Researcher: The target is a SKP1-like protein from Salicaceae.

Target sequence: MASSETTTKVLKLKTSDNEVFEVEEKAALQSGIIKSMVEDGYGTDDAIPLFNVEKKTLAKIVEWLKKHASDASKDELEKWDADFVDVDTDSLYDLLLASNYLSVEVLLGQLVQKVADMIKGKQPEEIRKLFNIKNDFTPEEEEEIRKDNAWAFKL

Starting binder: RLRRLRFSPETRRRAVRAFLRVQDADEADEEEAVLEFIAVLSELGLNLEEGFEIVDEYYEALARQ

Predicted structure:
Amino acid sequence: MASSETTTKVLKLKTSDNEVFEVEEKAALQSGIIKSMVEDGYGTDDAIPLFNVEKKTLAKIVEWLKKHASDASKDELEKWDADFVDVDTDSLYDLLLASNYLSVEVLLGQLVQKVADMIKGKQPEEIRKLFNIKNDFTPEEEEEIRKDNAWAFKL
Amino acid sequence: RLRRLRFSPETRRRAVRAFLRVQDADEADEEEAVLEFIAVLSELGLNLEEGFEIVDEYYEALARQ
């Protein structure tokens, strides 16, 4: 019996730092931008350029795209996603920008919730501890910072 | 080590206002407020750590007035 119908199509994605990723179409189409580009005829012969995404960040996003295109159960995805967004703030920021650019709506929502959870309901001291911010300014620097925030005192 | 002032008053104002919008957002506006905060940081050439540093400095300035 001939299997007549299933073809695993692979798209080539080119990062801003010129790395090429091969991603199954099923996974890649979870990006609204990639989906639009495919609908416009891109990705048949040449790589789809992603001008605002570097290889480090795209590698993480592709990992997510593949997981969410798999046969994983809802419970497995929930645990996996919790671990996936548990990253340092630099990585979180990069993922947020790239997911927004690529319109990976589900991932974007997860990252947005993570940032909201870090910010909402927090006292200034809690925010300082969370991000390990150290206030080691000299008196001269503190005066300059106070001047630069003068707009806040007019309220 | 001497620390130069990195952020203009206007940069500070925009970052702080966007941050406070997130803190004040209700559930319906939360996503938009977070995206606006990230967009403002990106436009200003700031990462998330720098944005929070600006906010910490704002609270310090406010507390010392």

Modeller: All structures here are computed, so every effect on binding is a prediction rather than a measurement.

Researcher: Is binding predicted to be preserved, improved or reduced following F52D in the binder?

Modeller: Greatly reduced. F52, on binder helix 3, rests against the target's I119 and F131. With aspartate, no reliable bound arrangement emerges, probably because a short, charged side chain suits that greasy surface poorly. The starting design remains the baseline.

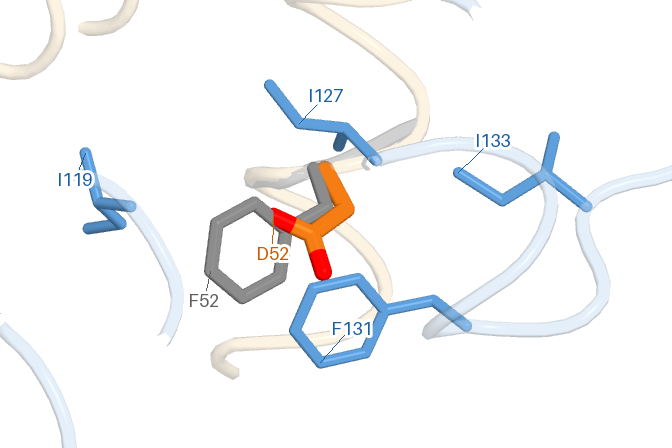
F52D overlaid on the earlier pose near target I119, I127 and F131, with the old side chain gray, the new one orange and target residues blue. Only one of the repeated predictions is pictured each time, with dashes for its possible hydrogen bonds; the discussion ignores those that don't recur across predictions.

Researcher: What is the expected affinity change for E31Y?

Modeller: An increase. Both side chains, on helix 2, touch target V112, but an aromatic ring is plausibly a better neighbour for valine than a carboxylate. Binder Q23 also gains a backbone hydrogen bond with target K120. E31Y joins the baseline.

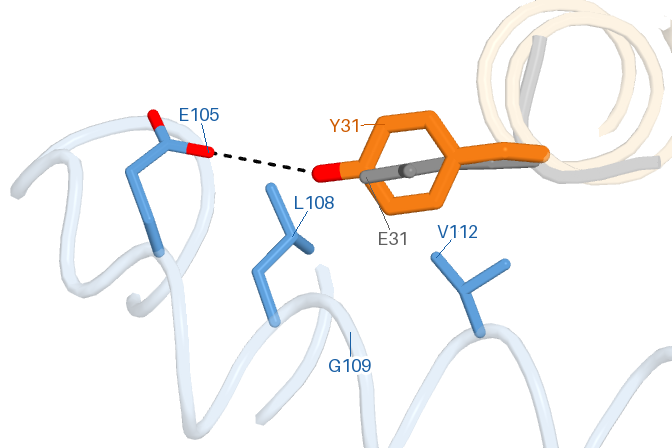
E31Y with target L108, G109 and V112.

Researcher: Do R12A, L48F and E53A together reduce predicted affinity?

Modeller: No, they leave it about as is. On helix 1, A12 gives up arginine's salt bridge to target D148, while on helix 3, A53 only grazes target I133. F48 keeps leucine's contacts with target L92 and Y93 and also reaches T89, L96, V115 and F131. Gains and losses may cancel, and the baseline stands.

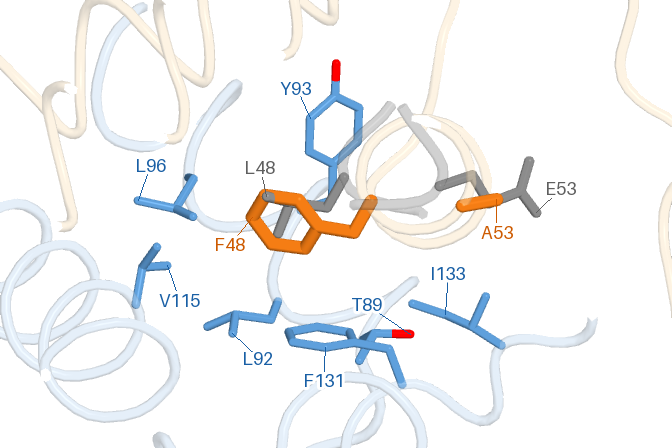
L48F and E53A with target L92, Y93, F131 and I133.

Researcher: Is F19L with D56E and Y58F a predicted upgrade?

Modeller: No, a large downgrade. On helix 1, L19 keeps target I119 but loses I127. On helix 3, E56 loses aspartate's salt bridge to target R128 and contact with I133, and F58 leaves target W151 and A152. Each swap looks conservative, yet each sheds contacts, so I can't single one out. None is kept.

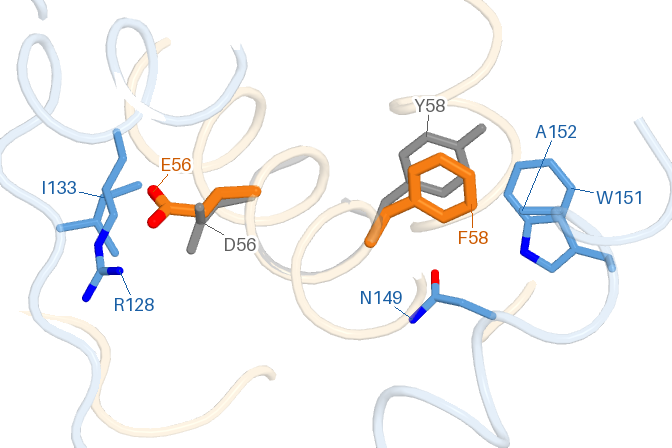
Y58F and D56E with target R128, I133, W151 and A152.

Researcher: Assess whether Q23R damages binding in the model.

Modeller: It doesn't; predicted binding is stable. Q23, on helix 1, touches target I119 and hydrogen-bonds to the backbone of I119 and K122. Arginine retains only the backbone bond with target K120, which suggests that glutamine's other contacts are dispensable. The baseline is unchanged.

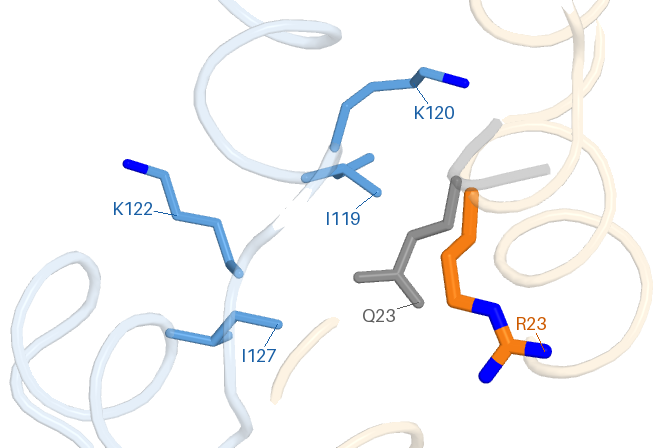
Q23R with target I119, K120 and K122.

Researcher: How does predicted binding respond to R12N, Q23G and E53W?

Modeller: It is reduced. N12 loses the salt bridge to target D148, W53 loses target I133, and G23 merely brushes the region around target K120. The binder shifts, and its F52 leaves target F131. Glycine may loosen helix 1, though nothing isolates that effect. These mutations are dropped.

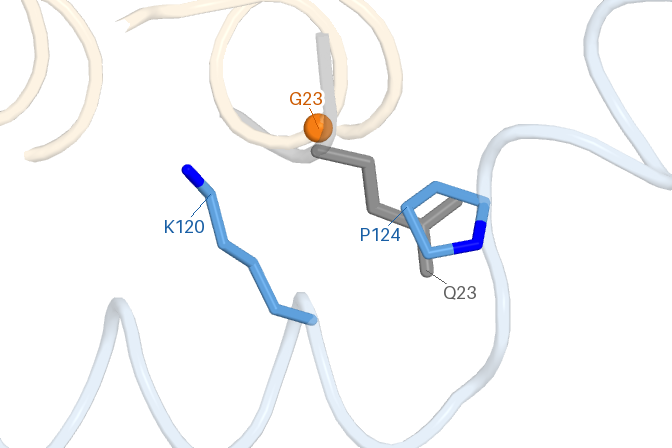
Q23G near target K120 and P124, with the old binder overlaid on the new pose.

Researcher: What affinity change is expected from P9A, Q23R and L35M?

Modeller: None to speak of. A9, on helix 1, has little of proline's contact with target D148, and R23 only skims target I119 and K120. On helix 2, the flexible M35 covers target L108 and V112 as leucine does. New contacts from binder R4, including a salt bridge to target D136, may offset the losses. The baseline stays.

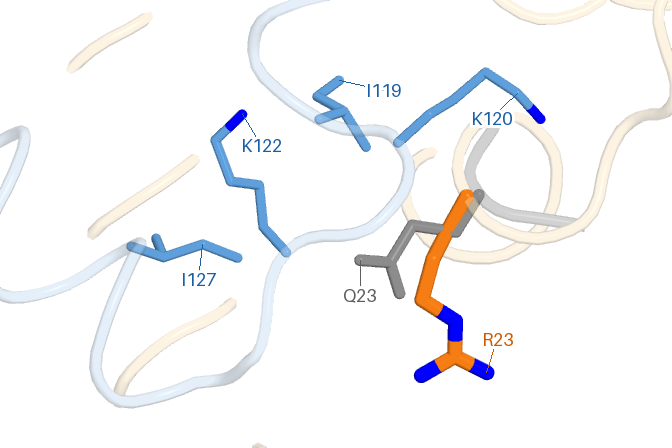
Q23R with target I119, K120, K122 and I127.

Researcher: Does I38V lower the modelled affinity?

Modeller: No, it stays about level. This helix 2 residue lies against target Y93 and L96. Valine keeps both and also touches L97, so a slightly smaller branched hydrophobe seems sufficient. It isn't carried forward.

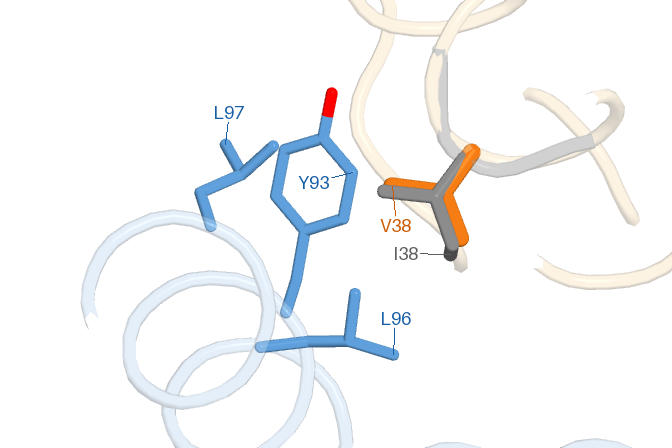
I38V with target Y93, L96 and L97.

Researcher: Does V34L come out as an upgrade in the predictions?

Modeller: No, a steep downgrade. Leucine meets the same target residues from helix 2 as valine does: V112, V115 and A116. However, binder V22 and Q23 both lose their hold on target I119. I infer that the space is tight and that extra bulk displaces the neighbouring helix. The baseline keeps valine.

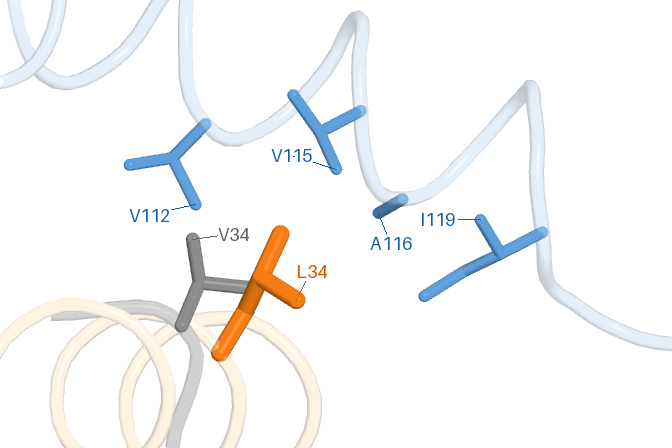
V34L with target V112, V115, A116 and I119.

Researcher: Assess whether R1D, I38V and L48R together harm predicted binding.

Modeller: They do, severely, leaving no credible bound pose. R1, in the opening loop, has no lasting target contact, and I38V is tolerated alone. That points to L48R, which puts a charge where leucine meets target L92 and Y93, although this is an inference. The set is discarded.

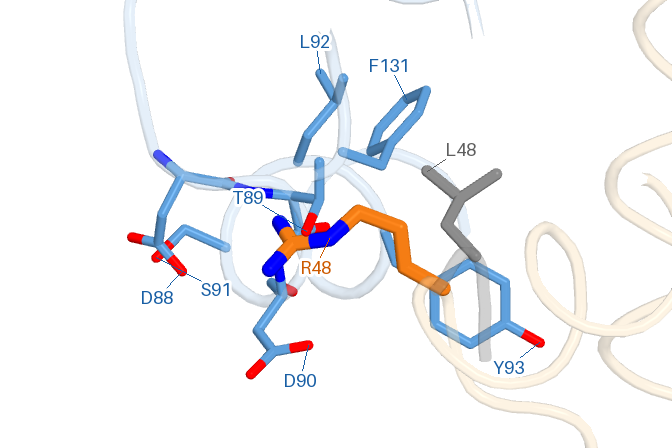
L48R overlaid on the earlier pose near target D90, L92, Y93 and F131.

Researcher: With R3P, D24L and Y58F, is modelled binding preserved, improved or reduced?

Modeller: Sharply reduced. Loop position 3 makes no stable contact before or after. The binder shifts: L24 on helix 1 meets target A152, whereas aspartate grazes K120, and binder R12 loses target D148. F58 again loses target W151 and A152. Both rounds containing Y58F fare badly, which makes it suspect without isolating it. Nothing is kept.

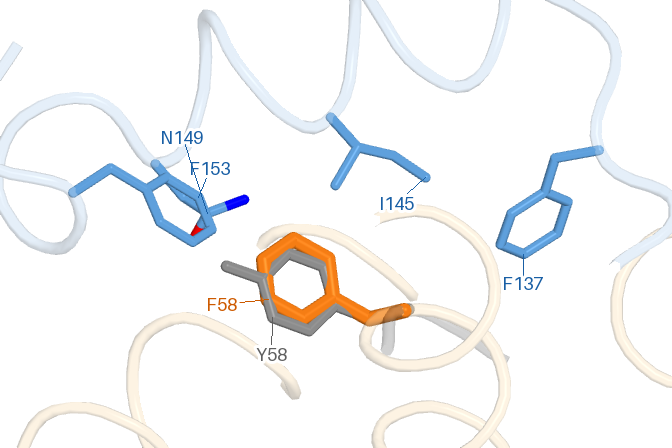
Y58F near target F137, I145, N149 and F153, with the old binder overlaid on the new pose.

Researcher: What is the expected affinity change with L2R, R17E and Q23R?

Modeller: An increase. Neither R2 in the opening loop nor E17 on helix 1 holds the target steadily, and their predecessors contribute little contact either. R23 keeps just the backbone bond with target K120. The gains appear at binder R4, which forms salt bridges with target E144 and D148 and lies against I145. Q23R alone is neutral, so the others may help indirectly, but their own contacts don't explain how. All three join the baseline.

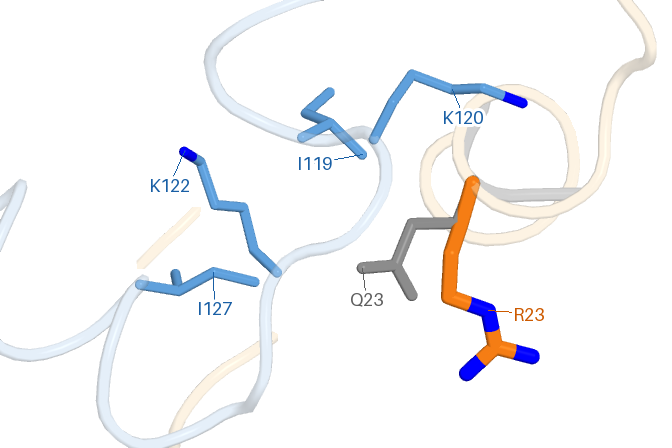
Q23R with target I119, K120, K122 and I127.

Researcher: Do F19Y, L35M and E49T weaken predicted affinity?

Modeller: No, it is essentially unchanged. Y19 retains target I119 and I127, and M35 retains target L108 and V112. On helix 3, T49 replaces a like-charge encounter with target D90 by a hydrogen bond. That looks chemically favorable, but the set brings no clear gain, so the baseline stands.

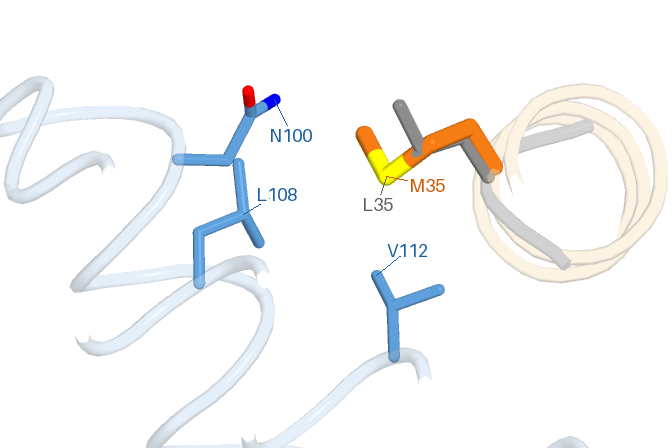
L35M with target N100, L108 and V112.

Researcher: Is L35Y expected to be an upgrade?

Modeller: No, a downgrade. Tyrosine leaves target L108 and V112 to touch and hydrogen-bond with N100, while binder F37 loses target I119. Since methionine appears tolerated, the site probably prefers an aliphatic chain to a bulky ring with a polar tip. Leucine stays.

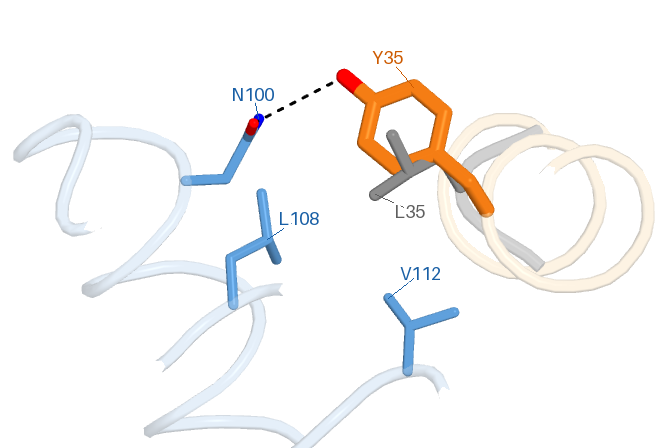
L35Y with target N100, L108 and V112.

Researcher: Assess whether L48V, E60D and R64Q, all on helix 3, damage modelled binding.

Modeller: They do; it suffers badly. V48 keeps target Y93 but trades L92 for D90. D60 preserves glutamate's contacts, including the salt bridge to target R128. Q64 replaces a salt bridge to target E142 with hydrogen bonds. Further away, binder V22, R23 and A25 lose their backbone bonds with target K120. Poorer hydrophobic filling at 48 could contribute, but the causes can't be separated. The baseline is retained.

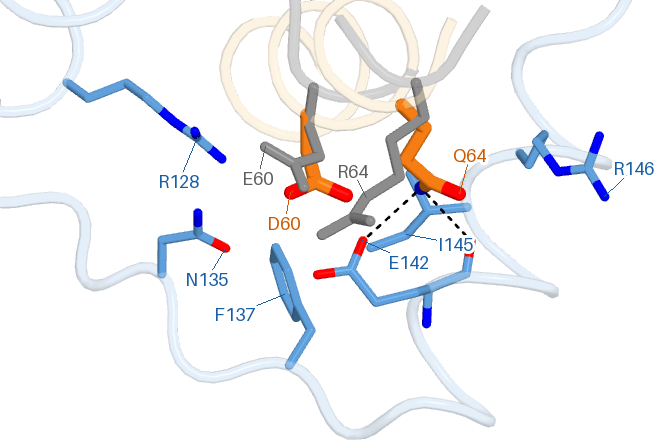
E60D and R64Q with target R128, F137, E142 and R146.

Researcher: Is predicted binding preserved, improved or reduced following L62E?

Modeller: Preserved. Near the end of helix 3, glutamate touches target F153 just as leucine does. This spot may be exposed enough for the charge to stay in water. Leucine remains in the baseline.

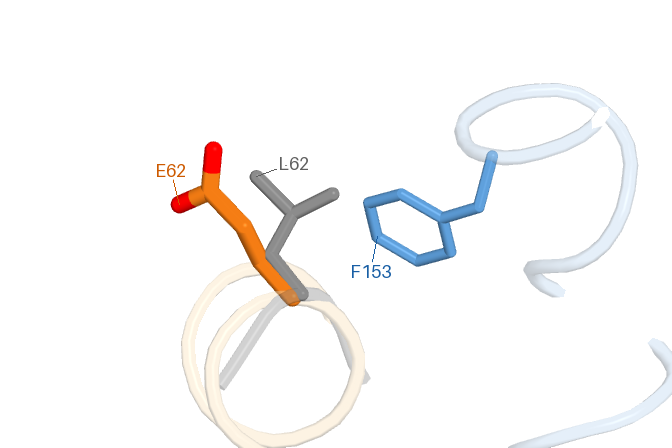
L62E with target F153.

Researcher: What affinity change is expected for R12Y, E30Q and Q65R?

Modeller: A large decrease. Y12 loses the salt bridge to target D148, and terminal R65 loses target F153. On helix 2, E30 hydrogen-bonds to target Q113 and rests against A116 and K120, all of which Q30 scarcely reaches. Binder R4 also loses its salt bridges. An earlier round tolerates R12A, so losing that arginine is probably not the whole explanation. These mutations are dropped.

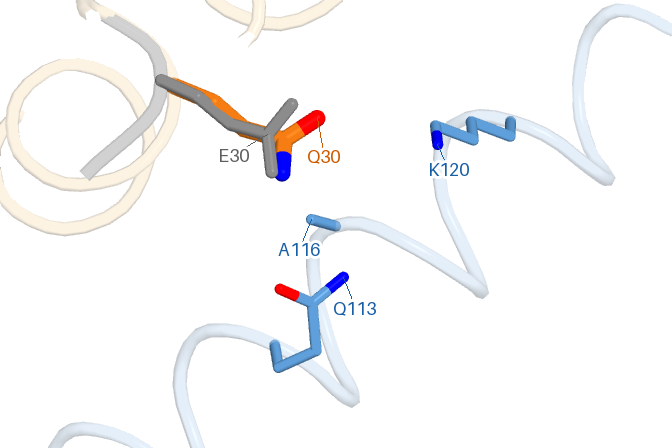
E30Q near target Q113, A116 and K120, with the old binder overlaid on the new pose.

Researcher: Which design is best overall?

Modeller: The baseline carrying L2R, R17E, Q23R and E31Y. It is predicted to bind better than the start, with a confidently modelled interface.

Final binder: RRRRLRFSPETRRRAVEAFLRVRDADEADEYEAVLEFIAVLSELGLNLEEGFEIVDEYYEALARQ

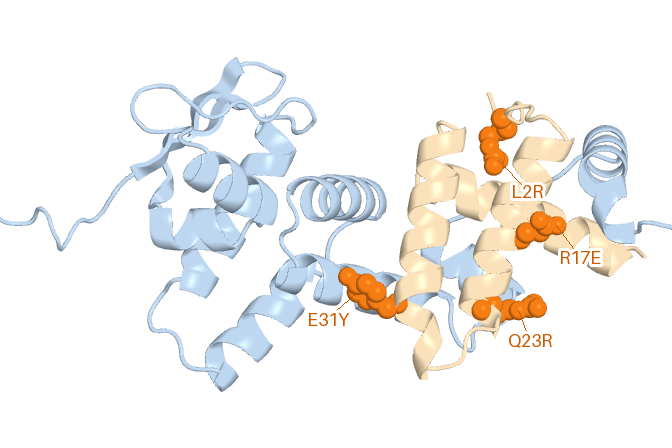
The final complex, with the target pale blue, the binder pale orange and side chains that differ from the start shown as orange spheres.

Researcher: What does this target want from a binder?

Modeller: The predictions favor a closely fitted hydrophobic core. The clearest evidence comes from single mutations: keep binder F52 against target I119, I127 and F131, a small valine at 34 against target V112, V115 and A116, and an aliphatic residue at 35 against target L108 and V112. Tyrosine beats glutamate at 31, and isoleucine or valine serves at 38. Combined mutations suggest, less firmly, leucine or phenylalanine at 48 by target L92 and Y93, an aromatic at 19, and tyrosine at 58 by target W151 and A152.

Around that core, the favored design pairs binder R4, R12 and R64 with the target's acidic E142, E144 and D148, and binder D56 and E60 with target R128. It also holds target Q113 through E30, and K120 through backbone bonds, though these polar contacts aren't individually shown to be essential. Position 23 accepts arginine and position 62 accepts glutamate.

The predictions argue against charge at 52 and probably 48, extra bulk at 34, and tyrosine at 35. Even a conservative swap can be costly where the fit is close.